# A nanobody against a Bordetella carrier domain

A glutamate projected from a helix at the centre of the site, offering a charged partner amid leucine and phenylalanine side chains. It belonged to the target, a carrier domain-containing protein from Bordetella genomosp. 5, and the binder was a nanobody of 123 residues.

Target sequence: MGAPYRGSSAEAVFFVMSDIPTSDAVRHRIAALLEAEFGISAAALLADTAFTEIDSKFDSLALLEVQFLLEAEYKIEFPTMQPGDVLPVNVSELAAIVLERMQAHG

Starting nanobody: QVQLVETGGGLVQAGGSLRLSCAASGSTFSRYSFGWFRQAPGKEREFVATISWSGIRKYYADSVKGRFTISRDNGKNMVYLQMHSLKPEDTAIYYCAAGNGFSLREIEDFDYWGQGTQVTVSS

Predicted complex (target, then binder):
């Protein structure tokens, strides 16, 4: 909230569970972070193109690095990866995990 | 703009060890991924080892896996290549590179390059 401000009745009922954004806000933030940090297309990310279709050399280490960025950004911990786990394949799946971890308080 | 200077090259006997160092100056070191590439006479420059900006991703060419270790020290703005069990086939000019290309295994992933340091492995 850049400008807490007065005036309309909509403002008067606005209670924010701070730090719980919408799915779309998380998707856009992930796309911006990945474009800024890795140089991959935000447009392709927002279209939910699979990470491996954006770059065929995307691997589990790259995903781990993405998770490291998101843990710092959202102050969360991703589930520990185990052999055979289904990995998030696009931005929407990654955003869903982020939101799940934020809602778990921790 | 980042400038890279390699040191630590030299002549070593097969089976020996050598540690290359790359000093980075200029822009913020922690923003960059780094790598070592090498070029033997008459051959194209080839990927050896890379390390991402976070240190989480490390990649090695098959020919050096298990023998070479890449590392970075953000406090000293240094990147290292520790080489063990050296072979005559490792003889080359070794180049330090910096960039943020996604795959970190191609020349195109790196925007800045040092002048190189010679490693010669005698049989």
């Amino acid at each position: 909230m850049g400008a807490p401000y007065r005036g309309s009745s909509a403002e008067a009922v606005f209670f924010v569970m701070s730090d719980i954004p919408t799915s779309d806000a998380v998707r856009h933030r992930i796309a911006a972070l990945l474009e800024a940090e890795f140089g991959i297309s935000a447009a392709a990310l927002l279209a939910d193109t699979a990470f491996t279709e954006i770059d065929s050399k995307f691997d589990s280490l790259a995903l781990l690095e993405v998770q490291f960025l998101l843990e710092a950004e959202y102050k969360i911990e991703f589930p520990t990866m185990q052999p055979g786990d289904v990995l998030p394949v696009n931005v929407s799946e990654l955003a869903a995990i982020v939101l799940e971890r934020m809602q778990a308080h921790g | 703009q980042v400038q890279l200077v390699e040191t630590g090259g030299g002549l070593v006997q097969a089976g020996g060890s050598l540690r290359l160092s790359c000093a980075a100056s200029g822009s913020t070191f922690s923003r960059y991924s780094f790598g070592w590439f090498r070029q033997a006479p008459g051959k194209e420059r080839e990927f050896v080892a890379t390390i991402s900006w976070s240190g989480i991703r490390k990649y090695y060419a098959d020919s050096v896996k298990g023998r070479f270790t890449i590392s970075r020290d953000n406090g000293k703005n240094m990147v290292y290549l520790q080489m063990h069990s050296l072979k005559p086939e490792d003889t080359a000019i070794y180049y330090c590179a910096a960039g943020n290309g996604f795959s970190l295994r191609e020349i195109e992933d790196f925007d800045y390059w040092g002048q190189g340091t010679q490693v010669t492995v005698s049989s």

Residues were numbered sequentially along each chain, without an antibody numbering scheme. Every structure and binding change here was computed by a predictive model, and none was measured.

In the starting design, Ser52, Ser54 and Arg57 of the binder's CDR2 loop converged on that glutamate, Glu65, with Trp53 and Ile56 covering the hydrophobic surface nearby. From CDR3, Phe102 lay among target Phe38, Ile40 and Phe58, while Arg105 and Glu106 paired with target Asp59 and Lys57, respectively. A script chose the replacements, and each trial was built on and compared with the best design so far, called the reference.

## The surface around target Phe38

In the first trial, Trp53Phe + Asn100Arg was predicted to benefit binding relative to the starting design. The smaller ring at 53 gave up target Phe68 but stayed against Phe38, Glu65 and Leu69. Where Asn100 had only grazed the target, the longer arginine lay along Glu37 and Phe38 and hydrogen-bonded to the Ala36 backbone. New backbone hydrogen bonds also joined binder Gly101 to target Phe38 and binder Ser54 to target Glu65. Both loops therefore seemed better seated, and the pair became the reference.

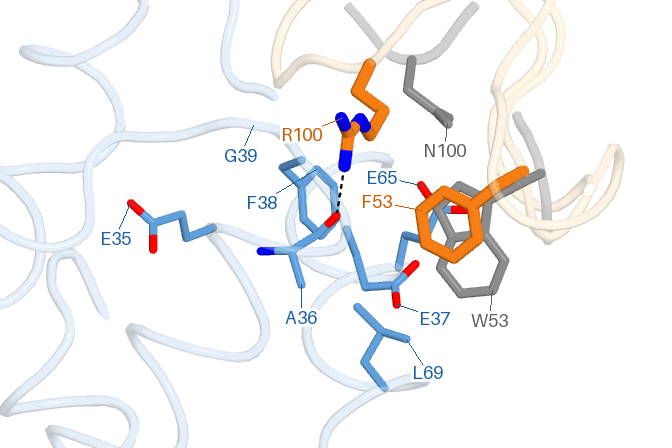
Trp53Phe + Asn100Arg near target Ala36, Glu37, Phe38 and Glu65, with old side chains gray, new ones orange and target residues blue. Dashes in these pictures mark polar contacts in a single prediction; the text follows the consensus of the predictions, so the two can differ.

In the presence of Ser54Thr + Ile107Pro, modelled binding appeared diminished. Threonine kept the side-chain hydrogen bond to target Glu65 but lost the backbone one, and position 107 remained off the interface. Binder Arg100 no longer rested on the target, and Gly101 lost its bond to target Phe38, perhaps because proline constrained CDR3. The reference stood.

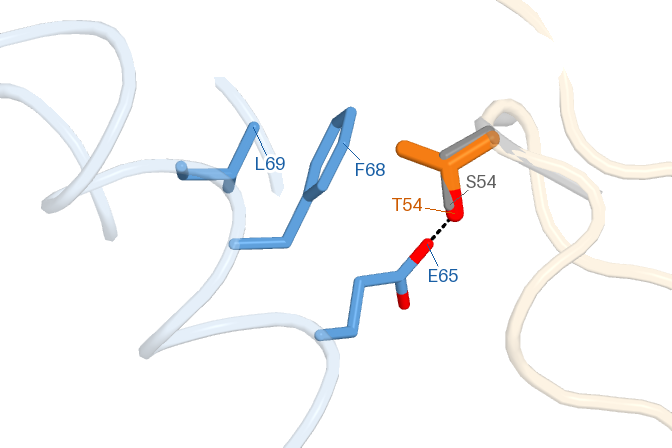
Ser54Thr beside target Glu65, Phe68 and Leu69.

After Phe53Met + Arg100Lys + Phe102Trp, the binder was expected to hold the target far more loosely than the reference did. The model could not place it reliably, so the new contacts were unknown. All three original residues had touched target Phe38, and the bulkier tryptophan may have crowded that region.

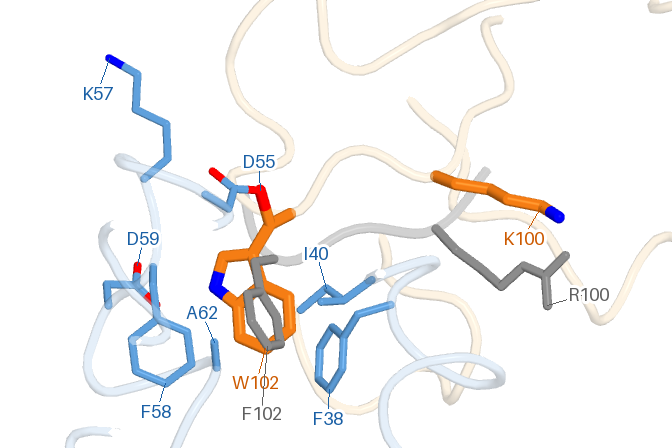
Phe102Trp + Arg100Lys with target Phe38, Ile40 and Phe58.

## Polar contacts and the CDR3 backbone

Arg57Lys + Tyr59Ser + Arg100Ala was predicted to be strongly detrimental, and its position on the target was uncertain. Binder Arg57 had formed a salt bridge with target Glu65, and Tyr59 a hydrogen bond with target Asp59. Lysine preserved charge without the broad guanidinium group, while serine and alanine probably lacked the reach of their predecessors.

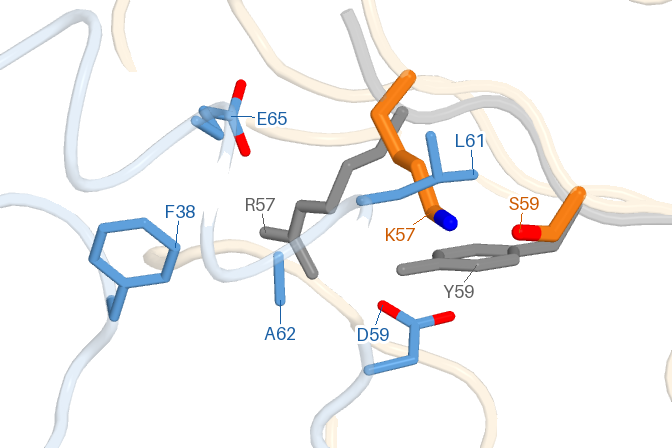
Arg57Lys + Tyr59Ser, laid onto the reference pose, near target Asp59, Leu61 and Glu65.

With Ser54Asn + Gly101Leu + Phe102Tyr, computed binding appeared greatly diminished. No dependable complex emerged. Gly101 had approached the backbone of target Phe38, possibly leaving little room for leucine, and tyrosine added a hydroxyl to a ring in largely nonpolar surroundings.

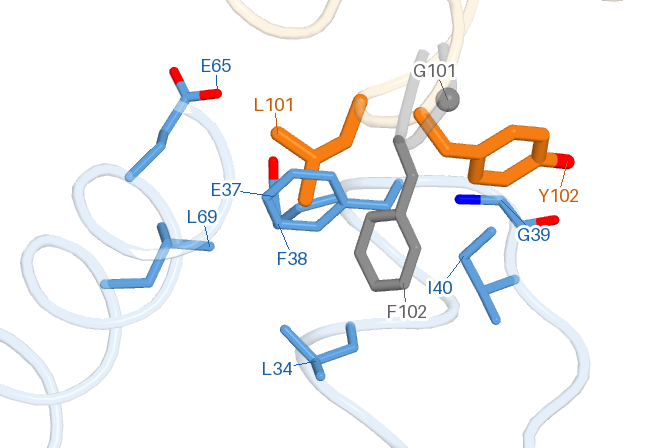
Phe102Tyr + Gly101Leu, laid onto the reference pose, near target Glu37, Phe38 and Ile40.

After Ile56Leu + Arg100Asn, the predicted hold was much looser, and the binding mode was unresolved. Ile56 had rested against target Leu64 and Phe68, where a differently branched side chain might fit less well. The variant also surrendered the arginine that had reached target Ala36.

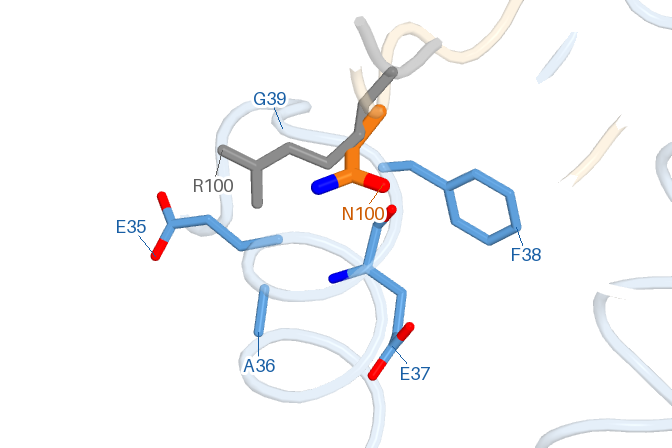
Arg100Asn beside target Ala36, Glu37 and Phe38.

Phe53Trp + Lys58Thr + Arg100Asn was likely, by prediction, to be detrimental to binding. Trp53 regained target Phe68 but left Phe38 and Leu69, while Asn100 and Thr58 only brushed the target. The backbone hydrogen bonds gained in the first trial disappeared, supporting the value of the Phe53 and Arg100 pair without separating its members. The reference still carried only those two replacements.

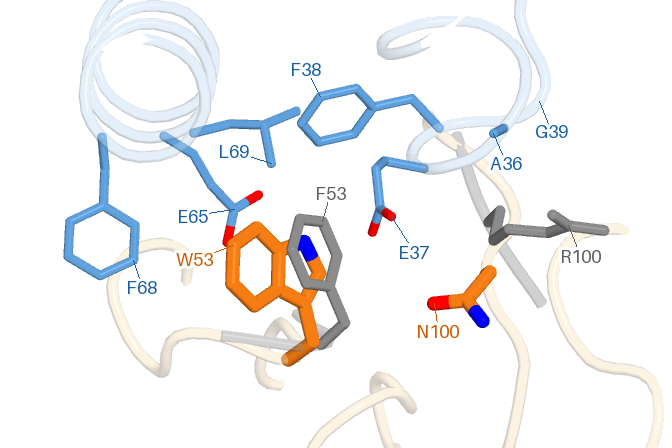
Phe53Trp + Arg100Asn with target Glu37, Phe38, Glu65 and Phe68.

## The target helix bearing Glu65

In the presence of Ile56His + Arg57Asp, predicted binding fell sharply. The model found no convincing arrangement, but repulsion was a plausible cause, since aspartate put a negative charge where arginine had paired with target Glu65. Histidine also brought polarity to the contact with target Leu64 and Phe68.

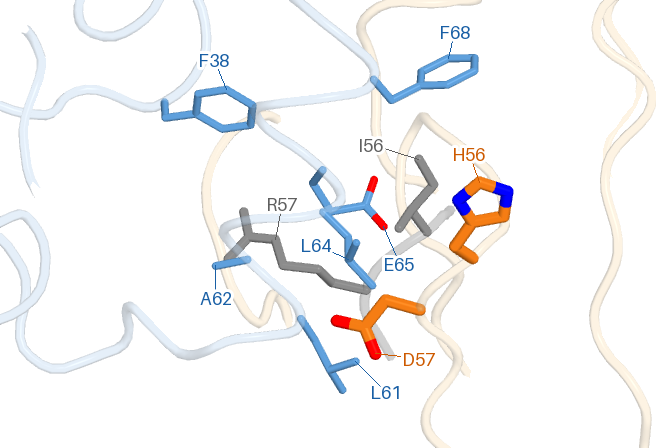
Arg57Asp + Ile56His near target Leu61, Leu64, Glu65 and Phe68.

After Ser52Tyr + Ser54Asn + Phe102Ile, the binder was expected to hold far more weakly, and it could not be positioned with confidence. Both serines had donated hydrogen bonds to target Glu65, a geometry that tyrosine in particular may have been too large to reproduce. The effect of isoleucine at 102 could not be separated from these changes.

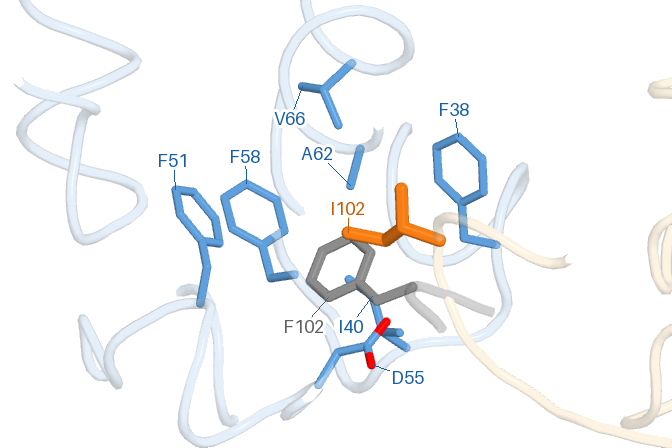
Phe102Ile among target Phe38, Ile40, Phe51 and Phe58.

Ile56Leu + Tyr59Arg + Arg105Pro was predicted to be severely detrimental, leaving no trustworthy structure. Binder Tyr59 and Arg105 had both engaged target Asp59. A new arginine at 59 could in principle have paired with that acid, but proline removed the existing salt bridge and may have distorted CDR3, while leucine altered the helix contact.

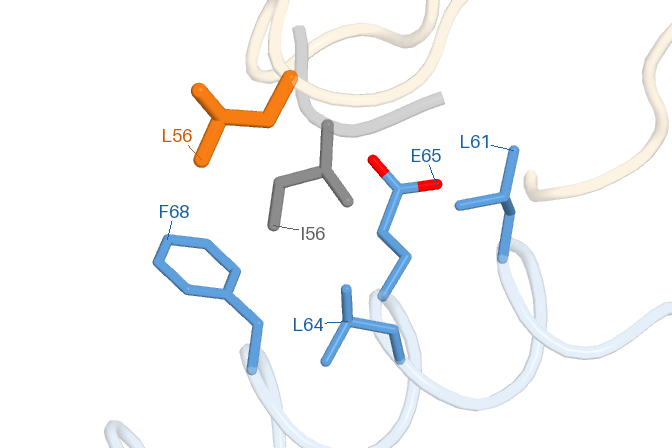
Ile56Leu, laid onto the reference pose, beside target Leu61, Leu64, Glu65 and Phe68.

With Ile56Asn + Arg105Leu, modelled binding appeared much weaker, and the placement was doubtful. An amide now stood where isoleucine had met target Leu64 and Phe68, and a hydrocarbon where arginine had met target Asp59. Either mismatch could have contributed.

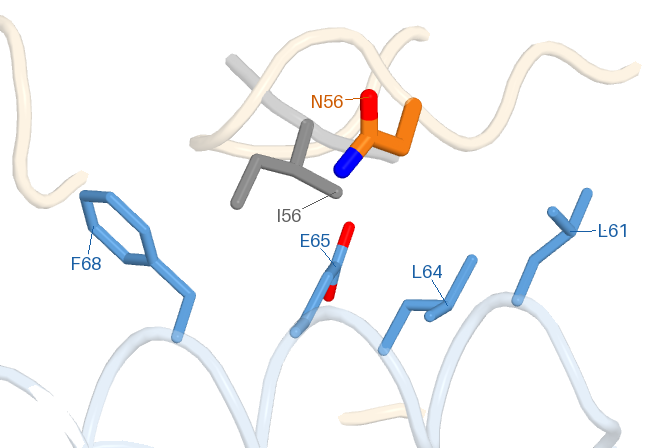
Ile56Asn beside target Leu64, Glu65 and Phe68.

After Ser54Thr + Lys58Leu + Phe110Tyr, the binder was predicted to hold the target more tightly than the reference did. Thr54 again bonded to target Glu65 through its side chain alone, Leu58 just reached target Leu61, and Tyr110 made no lasting contact. These contacts did not explain the gain, although the result suggested that proline had been the liability in the second trial. All three replacements entered the reference.

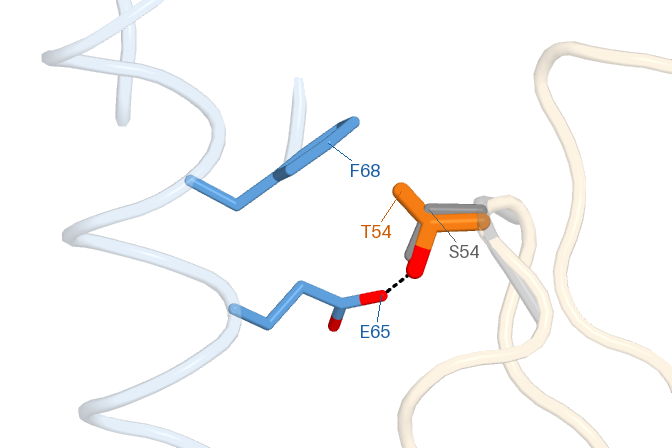
Ser54Thr beside target Glu65 and Phe68.

Phe53Trp + Thr54Ser + Arg100Asn was expected to be strongly detrimental relative to this new reference. Ser54 made the same contacts as threonine, but Trp53 traded target Glu37 and Leu69 for Phe68, and Asn100 lost the bond to the target's Ala36 backbone. As in the seventh trial, the decline pointed to positions 53 and 100 together.

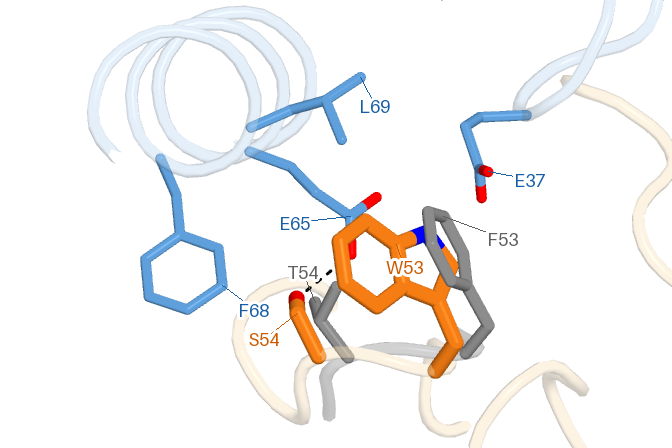
Phe53Trp + Thr54Ser with target Glu37, Glu65, Phe68 and Leu69.

## The charged rim at target Glu37, Lys57 and Asp59

In the presence of Arg31Glu + Tyr59Thr + Phe102Tyr, computed binding appeared greatly reduced, with no reliable complex to inspect. Arg31, in CDR1, had formed a salt bridge with target Glu37, which glutamate would be expected to repel. Threonine was probably too short to reach target Asp59, and position 102 again carried a hydroxyl.

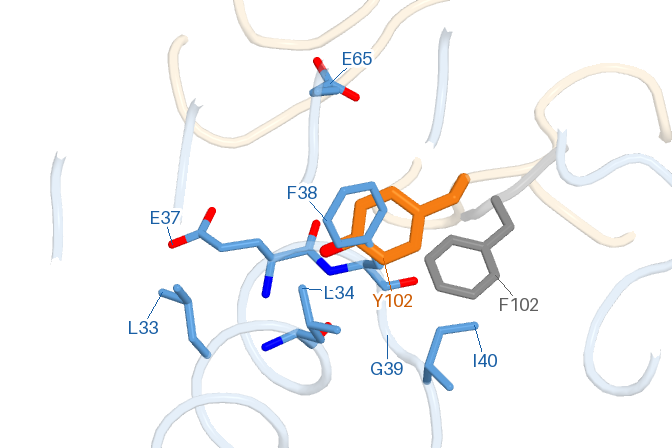
Phe102Tyr, laid onto the reference pose, near target Leu34, Phe38 and Ile40.

After Phe102Leu + Arg105Thr, the predicted hold was looser than that of the reference. Leucine retained target Phe38, Asp55 and Phe58 and added Lys57, but no longer reached Ile40, Phe51 or Ile54. Thr105 lost the arginine's links to target Asp59 and the Lys57 backbone. The disturbance seemed to spread to CDR2, where Tyr59 lost its hydrogen bond and Ile56 slipped from target Leu64 and Phe68 to Leu61.

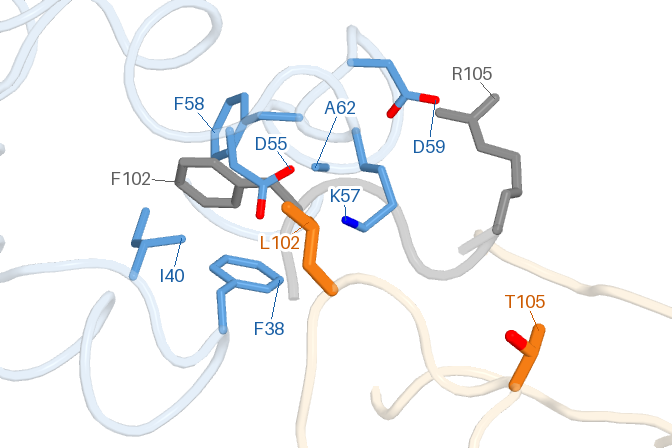
Phe102Leu + Arg105Thr with target Phe38, Lys57, Phe58 and Asp59.

Arg31Lys + Phe102Leu + Glu106Asp was predicted to benefit binding. Lys31 released target Glu37, which formed a salt bridge with binder Arg100 instead, and the shorter Asp106 kept the salt bridge to target Lys57. Leu102 sat as in the preceding trial and Arg105 lost its links here too, so neither feature alone explained that earlier decline. The preserved CDR2 contacts and rearranged charge pairs may have made the difference. This variant became the reference.

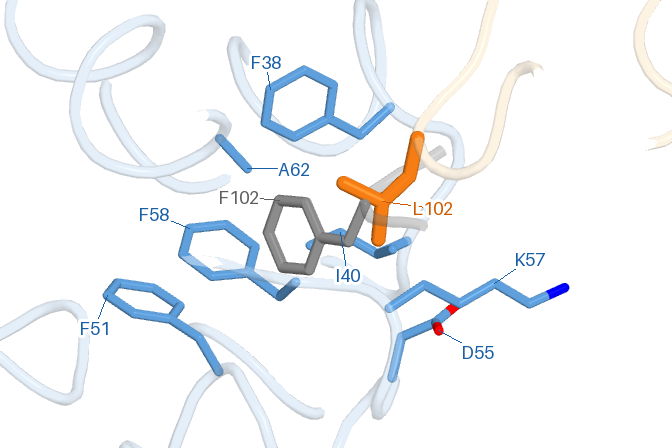
Phe102Leu among target Phe38, Asp55, Lys57 and Phe58.

With Phe53Glu + Arg57Pro + Ser103Asp, modelled binding appeared severely diminished, and no credible placement was found. Glutamate replaced a ring lying between target Glu37 and Glu65, inviting repulsion, while proline removed the binder's salt bridge to the latter.

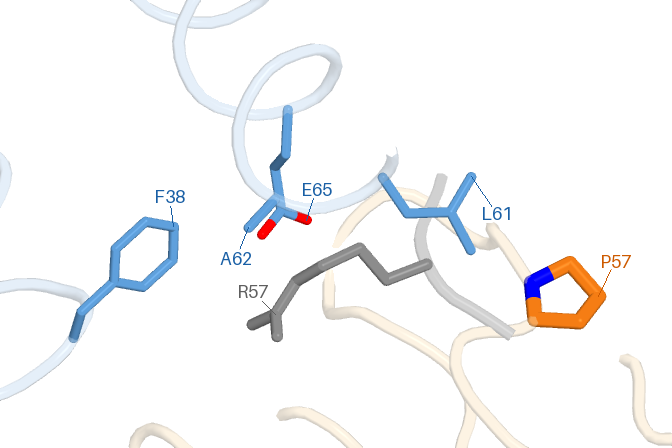
Arg57Pro, laid onto the reference pose, near target Leu61, Ala62 and Glu65.

After Leu58Phe + Gly101Ser + Ser103Asp, the binder was expected to hold far more loosely. Phe58 of the binder made no lasting contact, and Ser101, like glycine, only skimmed target Glu37 and Phe38. Asp103 formed a salt bridge with target Lys57, but binder Asp106 lost its own, and Tyr59 left target Asp59. The new acid seemingly displaced an existing partner instead of adding one.

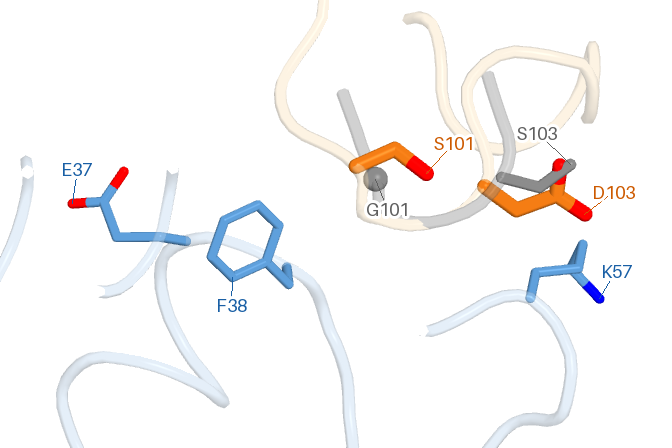
Ser103Asp + Gly101Ser with target Glu37, Phe38 and Lys57.

## What the target asked of a binder

The best design came from the sixteenth trial and carried Arg31Lys + Trp53Phe + Ser54Thr + Lys58Leu + Asn100Arg + Phe102Leu + Glu106Asp + Phe110Tyr. Its interface was modelled with confidence, and its predicted binding far exceeded that of the starting design.

Final nanobody: QVQLVETGGGLVQAGGSLRLSCAASGSTFSKYSFGWFRQAPGKEREFVATISFTGIRLYYADSVKGRFTISRDNGKNMVYLQMHSLKPEDTAIYYCAAGRGLSLRDIEDYDYWGQGTQVTVSS

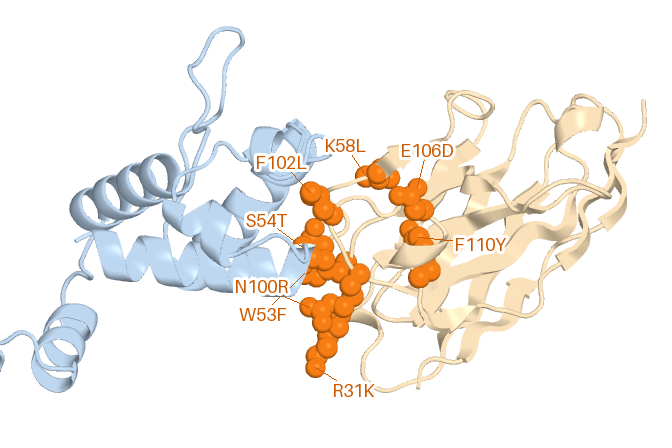
The whole final complex, with the target pale blue, the binder pale orange and side chains that differ from the start as orange spheres.

Because replacements always came in groups, the preferences at single positions remained inferences. The predictions favored surrounding target Glu65 with small hydroxyl side chains at binder positions 52 and 54 and an arginine at 57. They favored hydrophobic cover beside it, with Phe53 against target Leu69 and Ile56 against target Leu64 and Phe68. Phenylalanine or leucine at 102 suited the patch formed by target Phe38 and Phe58. At the rim, they favored Arg100 for target Glu37, Tyr59 for target Asp59, and a single acid, at 106, for target Lys57.

The predictions disfavored variants that placed acids near target Glu37 or Glu65, put a second acid beside target Lys57, or introduced proline into the binding loops. The same held for those that enlarged binder Gly101, put tyrosine or tryptophan at 102, or replaced Ile56, Arg57 or Tyr59.